Student: What is the target, and where is the site?

Tutor: It is a DUF1573 domain-containing protein from Bacteroidota, possibly just one domain of it. The site is mostly loops, with some strand and helix.

Student: Here is the target sequence: MKKLKISALLAVLAFSTYYAEVLPVANNAIVNVIADAIKWKAESIDVGNIPQGTPKLIRFEFTNTSKAPIIIENVAPACGCTTADYTKTPIAPGKKGFVAANFNAANPGAFVKTVTVTTSDSKTPKTLSFKGTVVAK

And the starting 83-residue minibinder: GDYYYYYRRMKSADDRRRARQALLYYLYEYPYDRRKIRRKMRRYLRRNGYSRRDARDGYYYARGYLAERFKDYDDDYYYFFYQ

Backbone model:
Amino acid sequence: MKKLKISALLAVLAFSTYYAEVLPVANNAIVNVIADAIKWKAESIDVGNIPQGTPKLIRFEFTNTSKAPIIIENVAPACGCTTADYTKTPIAPGKKGFVAANFNAANPGAFVKTVTVTTSDSKTPKTLSFKGTVVAK
Amino acid sequence: GDYYYYYRRMKSADDRRRARQALLYYLYEYPYDRRKIRRKMRRYLRRNGYSRRDARDGYYYARGYLAERFKDYDDDYYYFFYQ
Repeated sequence: MKKLKISALLAVLAFSTYYAEVLPVANNAIVNVIADAIKWKAESIDVGNIPQGTPKLIRFEFTNTSKAPIIIENVAPACGCTTADYTKTPIAPGKKGFVAANFNAANPGAFVKTVTVTTSDSKTPKTLSFKGTVVAK
Repeated sequence: GDYYYYYRRMKSADDRRRARQALLYYLYEYPYDRRKIRRKMRRYLRRNGYSRRDARDGYYYARGYLAERFKDYDDDYYYFFYQ
């Protein structure tokens, strides 16, 4: 696990005019300027046919389009068939984060599964989904 | 420590979320200046309708939340932002 040192953080902060614009704006800048804080590359992914018993990794990527850092506070798969991983460190303005689902593909048949993501910028959790068909051996 | 005390004093989940997001913003903007972060964070909350006590509680709640959330990543990182 890489550690984020203060000197690296300062280099990032010194680069952007975004930094300067956010500082002087007002006491409500965090809430009022964020129209759409997170932009997901895809919120639903169809994985097609996958073989029974071979775990499938599904990645959901997003960009922080807001002017404040965002953290992923919780990721909850809907079933025990899925484990999740996600970006653990703060996602700075303009940077990308991810949520990954590792689906065990144990039961044959068509499936639709969800992962619920809670982020620091919103009181409304985001539902991500993946679907496909597990093909029996 | 103080995280659970301040957690219980917050009146709603939305108040907790707002406090956390505000502190994230000020930590990003003022990475070396703990006193300025505390002052601006509490002033922000006061301007958004929180009493002096509730603004203080919100700041310490959010500080405890982030310290707990990141305790296993880097003690220097945690110490630098909060000490």

How should I read the outcomes?

Tutor: All structures and outcomes here are computed, not measured. Each variant mutates the binder and is compared with the template, the best design so far.

Student: I need a binder at least as good as the template. Does Q21K with D74E clear that bar?

Tutor: Yes, it is predicted to match it. Q21, in the binder's second helix, hydrogen-bonds to target S120 and the P69 backbone. Lysine keeps only the contact with D121, so those bonds seem dispensable. Loop position 74 makes no lasting contact either way. The template stays.

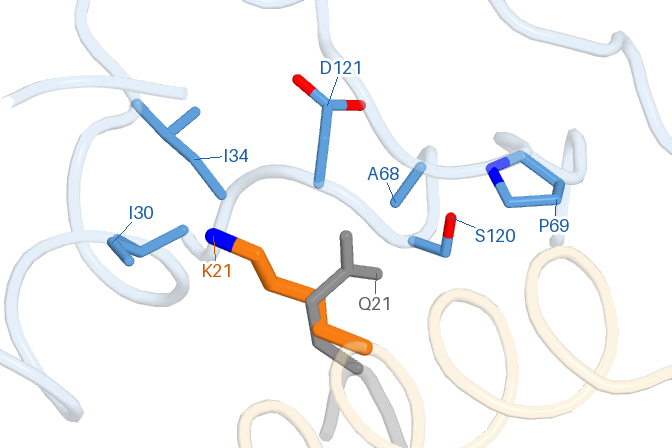
Q21K near target P69, S120 and D121, with the old side chain gray, the new one orange and target residues blue. In every panel, a dashed line is a polar contact in that particular model; only those that persist from model to model count as bonds in the text.

Student: Should I prioritize Y25F with F70L?

Tutor: No particular reason; predicted binding is about unchanged. Position 25 keeps target A68 but loses I30, while position 70, in the fourth helix, keeps P90 but loses I71. A new salt bridge from binder D14 to target K123 may compensate. Neither mutation is kept.

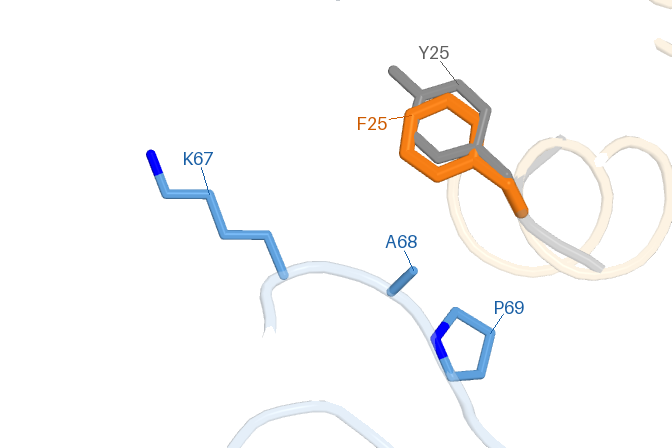
Y25F near target K67, A68 and P69, with the old binder overlaid on the new pose.

Student: Does L24D with Y77F bind better or worse?

Tutor: Much worse in the prediction, with no reliable pose. L24 rests against target I71, and Y77 against target L4. Putting a charge against isoleucine is the likelier problem, though the mutations aren't separated.

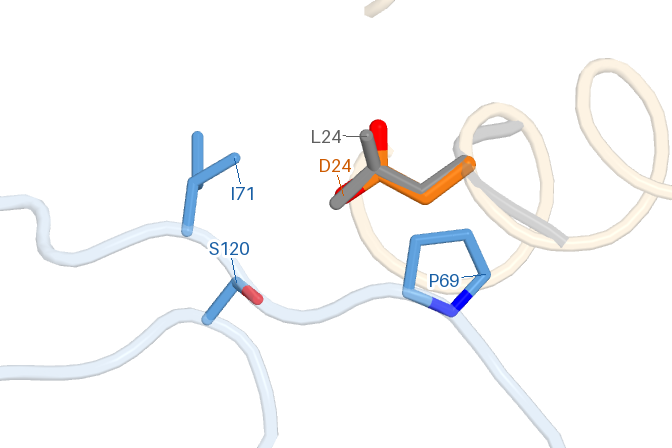
L24D overlaid on the earlier pose, near target P69, I71 and S120.

Student: Gain, loss or no change from E29V with Y77E?

Tutor: Essentially no predicted change. Position 29 stays off the interface. Position 77, in the fifth helix, trades target L4 for a faint touch on T89 and P90, so its ring seems unnecessary here. We keep the template.

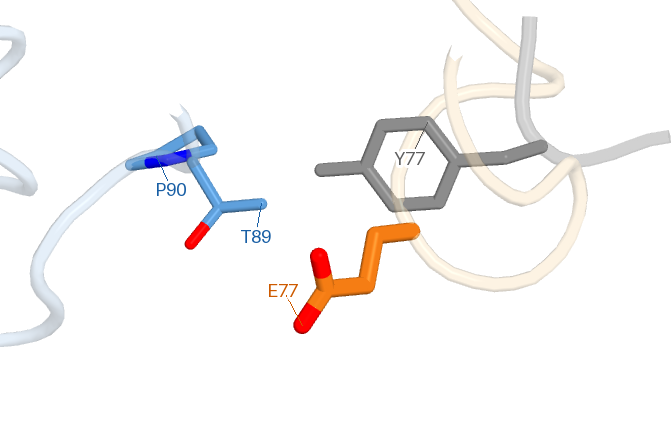
Y77E near target T89 and P90, with the old binder overlaid on the new pose.

Student: Say what A13L with F70L does to the interaction.

Tutor: It is predicted to tighten it, and this becomes the template. L70 again keeps target P90 and gives up I71, and the shifted pose brings binder L24 onto P90. Position 13 has no stable contact before or after. Leucine may simply suit its helix, but the contacts don't clearly explain the gain.

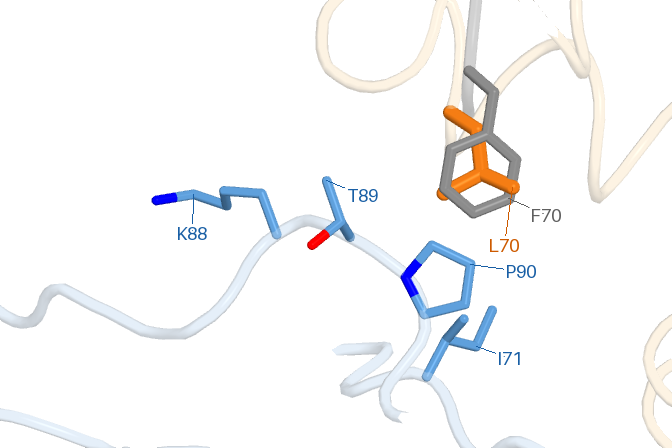
F70L near target I71, K88, T89 and P90.

Student: Does R17N with D75L at least equal the template?

Tutor: No, it is predicted to fall far short, with no dependable pose. R17 lies along target S120, S122 and K123 and hydrogen-bonds to the D121 backbone. Asparagine is probably too short for that. D75 only grazes target K2.

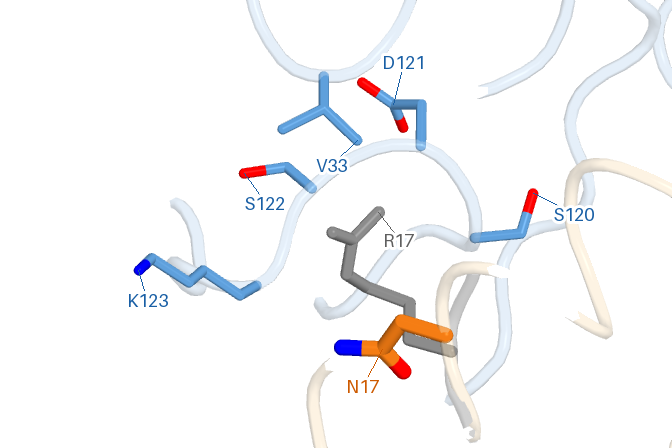
R17N overlaid on the earlier pose, near target S120 through K123.

Student: Should I prioritize D14E with R69F?

Tutor: Yes; predicted binding rises, and both enter the template. D14 only brushes target K123, whereas the longer glutamate settles against it. R69 hydrogen-bonds to the backbone of target I72 and K88; phenylalanine instead lies against E73. As the pose shifts, binder L13 reaches K123 and R20 bonds to the S120 backbone. A better fit along that loop may outweigh the lost bonds.

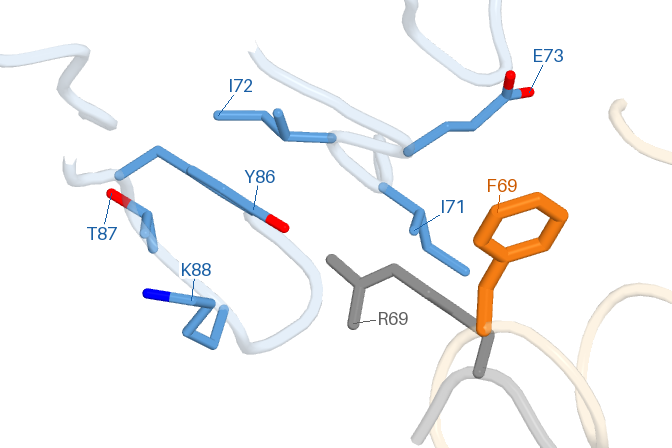
R69F near target I72, E73 and K88.

Student: Would R17H with L70E bind better or worse?

Tutor: Far worse, as modelled; no convincing complex forms. Histidine lacks arginine's reach along target D121 to K123, and glutamate puts a charge where L70, in this template, meets target I71 and P90. Either could be responsible.

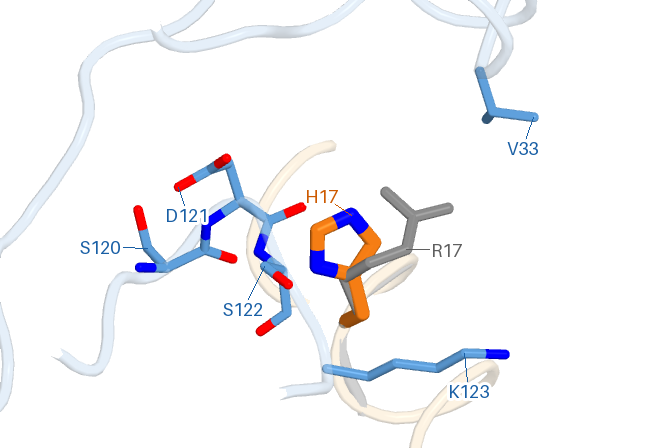
R17H overlaid on the earlier pose, near target D121, S122 and K123.

Student: Gain, loss or no change from Y28Q with L66M?

Tutor: A large predicted loss, leaving the pose uncertain. Y28 sits against target P69 and P93, while L66 hardly reaches I71. Aromatic rings stack well on prolines, so losing the ring is a plausible cause.

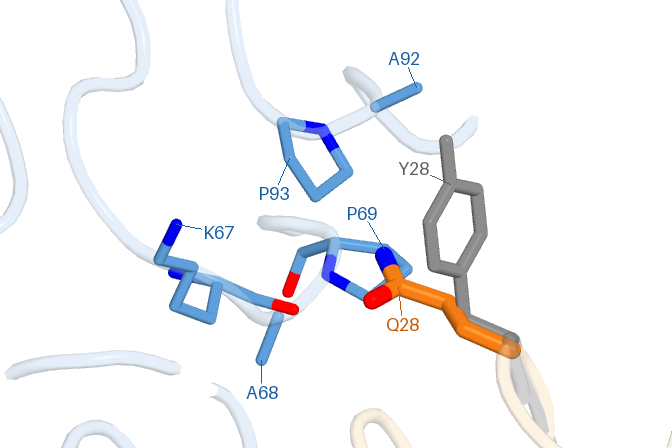
Y28Q overlaid on the earlier pose, near target P69, A92 and P93.

Student: What does Y25D with Y73R do to the interaction?

Tutor: It is expected to loosen it greatly, and no clear pose emerges. Y25 covers target I30 and K67, which a short, charged aspartate would do poorly. Binder Y73 skims target K88, where arginine could also be repelled.

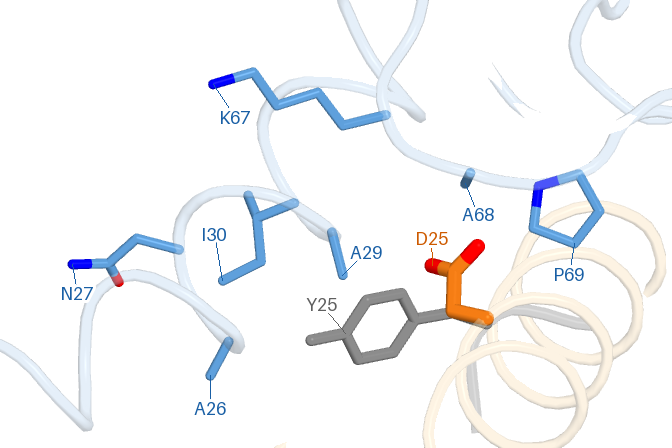
Y25D near target I30, K67 and A68.

Student: Is R20G with L24F at least as good as the template?

Tutor: No, the prediction puts it far below, without a trustworthy pose. R20 forms a salt bridge with target E73 and hydrogen-bonds to the S120 and S122 backbone. Glycine can do neither and tends to weaken helices. Phenylalanine may also crowd L24's spot against target P69 and I71.

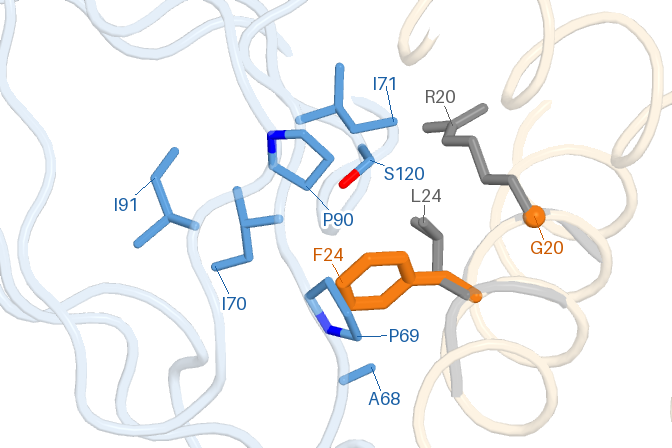
L24F and R20G overlaid on the earlier pose, near target P69, I71 and S120.

Student: Does Q21F with E29Y deserve priority?

Tutor: No; predicted binding falls sharply and the binder finds no settled position. Q21 lies against target S120 and D121, where a bulky ring may not fit. E29 has no persistent contact, so the contacts say little about its replacement.

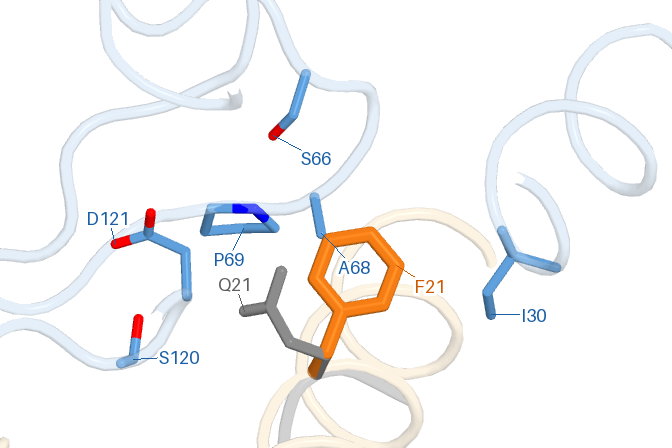
Q21F overlaid on the earlier pose, near target P69, S120 and D121.

Student: If I order R17Y with E29P, should I expect better or worse binding?

Tutor: Worse; predicted binding drops. Tyrosine keeps arginine's contacts with target D121 to K123 and adds a hydrogen bond to the D121 backbone. But the pose shifts, breaking binder R20's salt bridge with E73 and Q21's contact with D121. Proline makes no lasting contact, though it could distort the second helix.

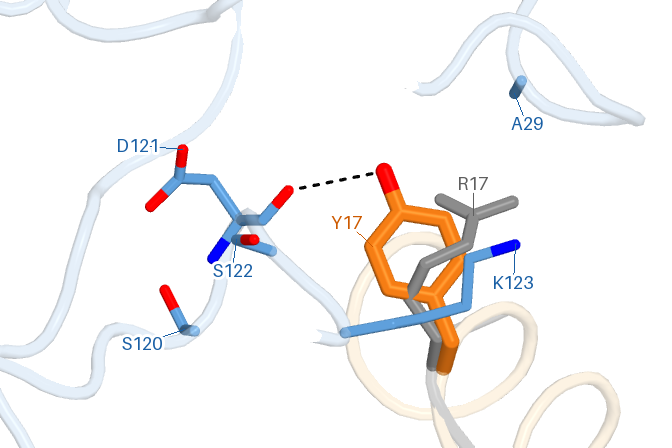
R17Y near target D121, S122 and K123, with the old binder overlaid on the new pose.

Student: Gain, loss or no change from R17W with L24F?

Tutor: A heavy predicted loss, with no credible pose. Rigid rings replace both the arginine along target D121 to K123 and the leucine against P69 and I71. Both L24F variants fare badly, suggesting limited room, but each also loses an interface arginine.

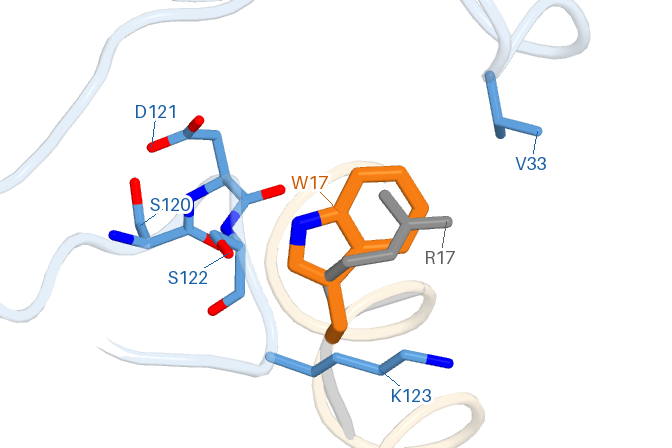
R17W overlaid on the earlier pose, near target D121, S122 and K123.

Student: Say what Q21K with A22K does to the interaction.

Tutor: It loosens it severely in the prediction, leaving no reliable pose. Q21 touches target S120 and D121, while A22 has no regular partner. Q21K is tolerated in the starting design, so A22K or the changed template may be responsible; the contacts don't settle it.

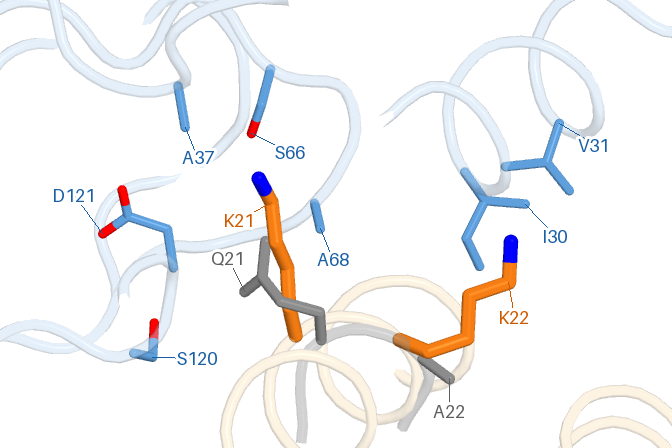
Q21K and A22K overlaid on the earlier pose, near target I30, S120 and D121.

Student: Does Y44L with F69L match or beat the template?

Tutor: No, it is predicted to fall well short. Y44, in the third helix, covers target I30 and V31; leucine meets N27 instead. L69 keeps target E73 and adds I71. However, binder L13 leaves K123, and R20 loses its packing on S120 and its bond to S122. The smaller side chains may let the binder slip along the site.

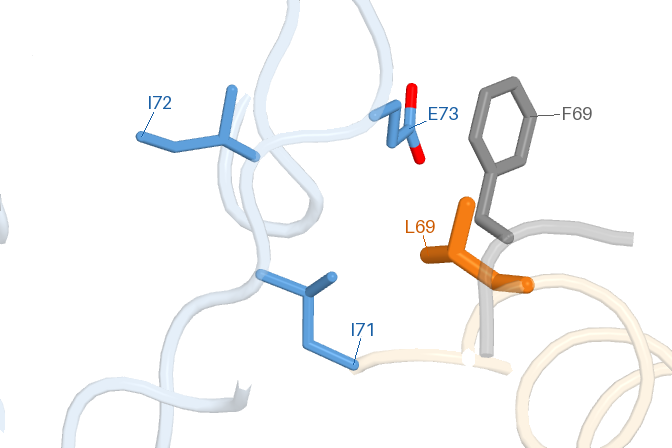
F69L near target I71, I72 and E73.

Student: Should I prioritize Y44V with Y65H?

Tutor: No; computed binding falls steeply, and the pose is unresolved. Valine probably cannot span target I30 and V31 as Y44 does. Y65 hydrogen-bonds to target E73 and rests on S120, and histidine may be too short to do both.

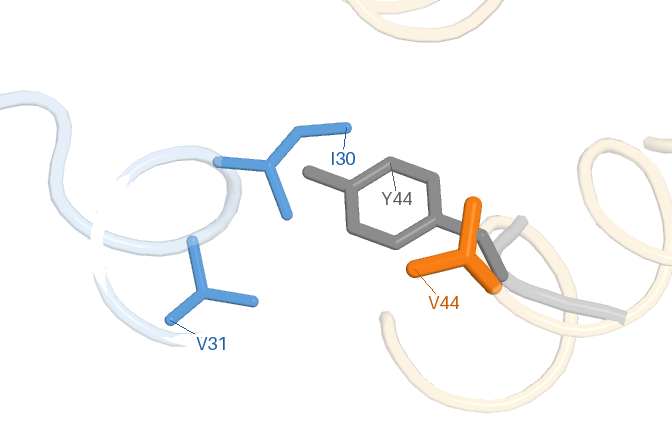
Y44V overlaid on the earlier pose, near target I30 and V31.

Student: Is R20I with Y28L better or worse?

Tutor: Much worse, by prediction, with no dependable pose. Isoleucine cannot supply R20's salt bridge to target E73 or its backbone bonds. Leucine is nonpolar but lacks Y28's flat face for target P69 and P93. Either loss could matter.

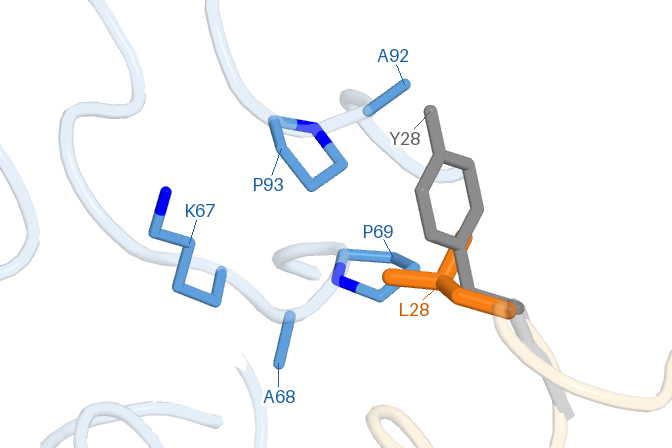
Y28L overlaid on the earlier pose, near target P69, A92 and P93.

Student: Gain, loss or no change from Q21V with Y73A?

Tutor: A predicted gain, and both are kept. Position 21 leaves target S120 and D121 for V33, a natural partner for valine. Alanine sits against target K88, which Y73 only skims, and binder Y77 reaches P90. Smaller side chains may allow closer seating, though neither earns the credit alone.

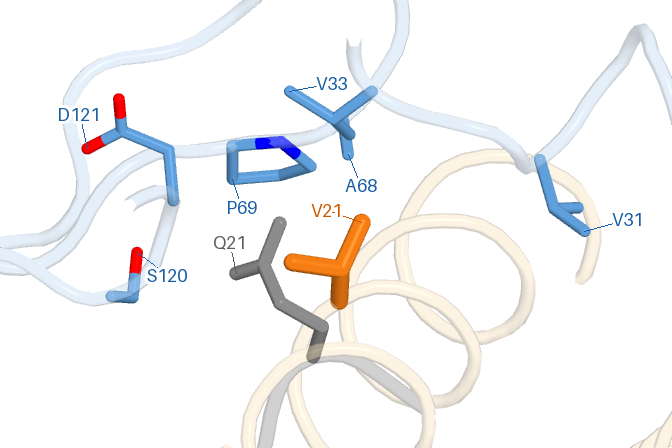
Q21V near target V33, S120 and D121.

Student: Which design is best overall?

Tutor: That last variant, carrying A13L, D14E, Q21V, R69F, F70L and Y73A. It is predicted to bind far better than the start, with a confidently modelled interface: GDYYYYYRRMKSLEDRRRARVALLYYLYEYPYDRRKIRRKMRRYLRRNGYSRRDARDGYYYARGYLAEFLKDADDDYYYFFYQ

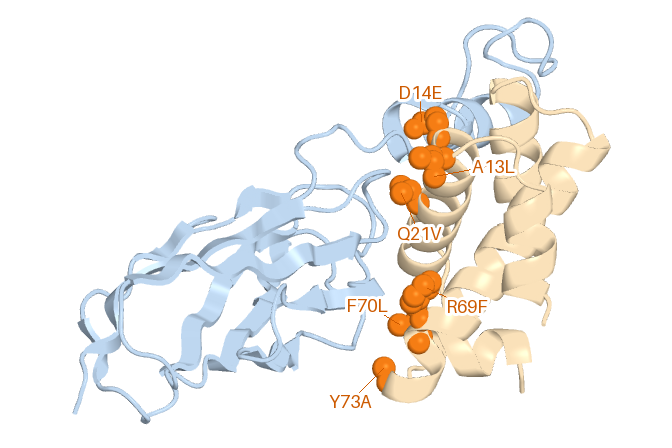
The final complex, with the target pale blue, the binder pale orange and side chains that differ from the start as orange spheres.

Student: So what does this target want from a binder?

Tutor: The mutations come in pairs, so single-position lessons are inferences. The predictions favor a second helix that carries much of the interface: R17 along the target's D121 to K123 loop, R20 bridging E73 and that loop's backbone, and L13 and E14 at K123, the glutamate forming a salt bridge. Further along, they favor compact nonpolar side chains, V21 at target V33 and L24 at P69 and I71, then aromatic ones, Y25 at I30 and Y28 at the prolines.

From the fourth helix, they favor Y65 and F69 against target E73, L70 on I71 and P90, and a small residue at 73 beside K88. Binder Y44 also seems worth keeping, although it isn't among the final contacts.

They argue against replacing R17 or R20, putting acidic residues at 24, 25 or 70, adding bulky rings at 21 or 24, and shrinking the tyrosines at 28, 44 or 65.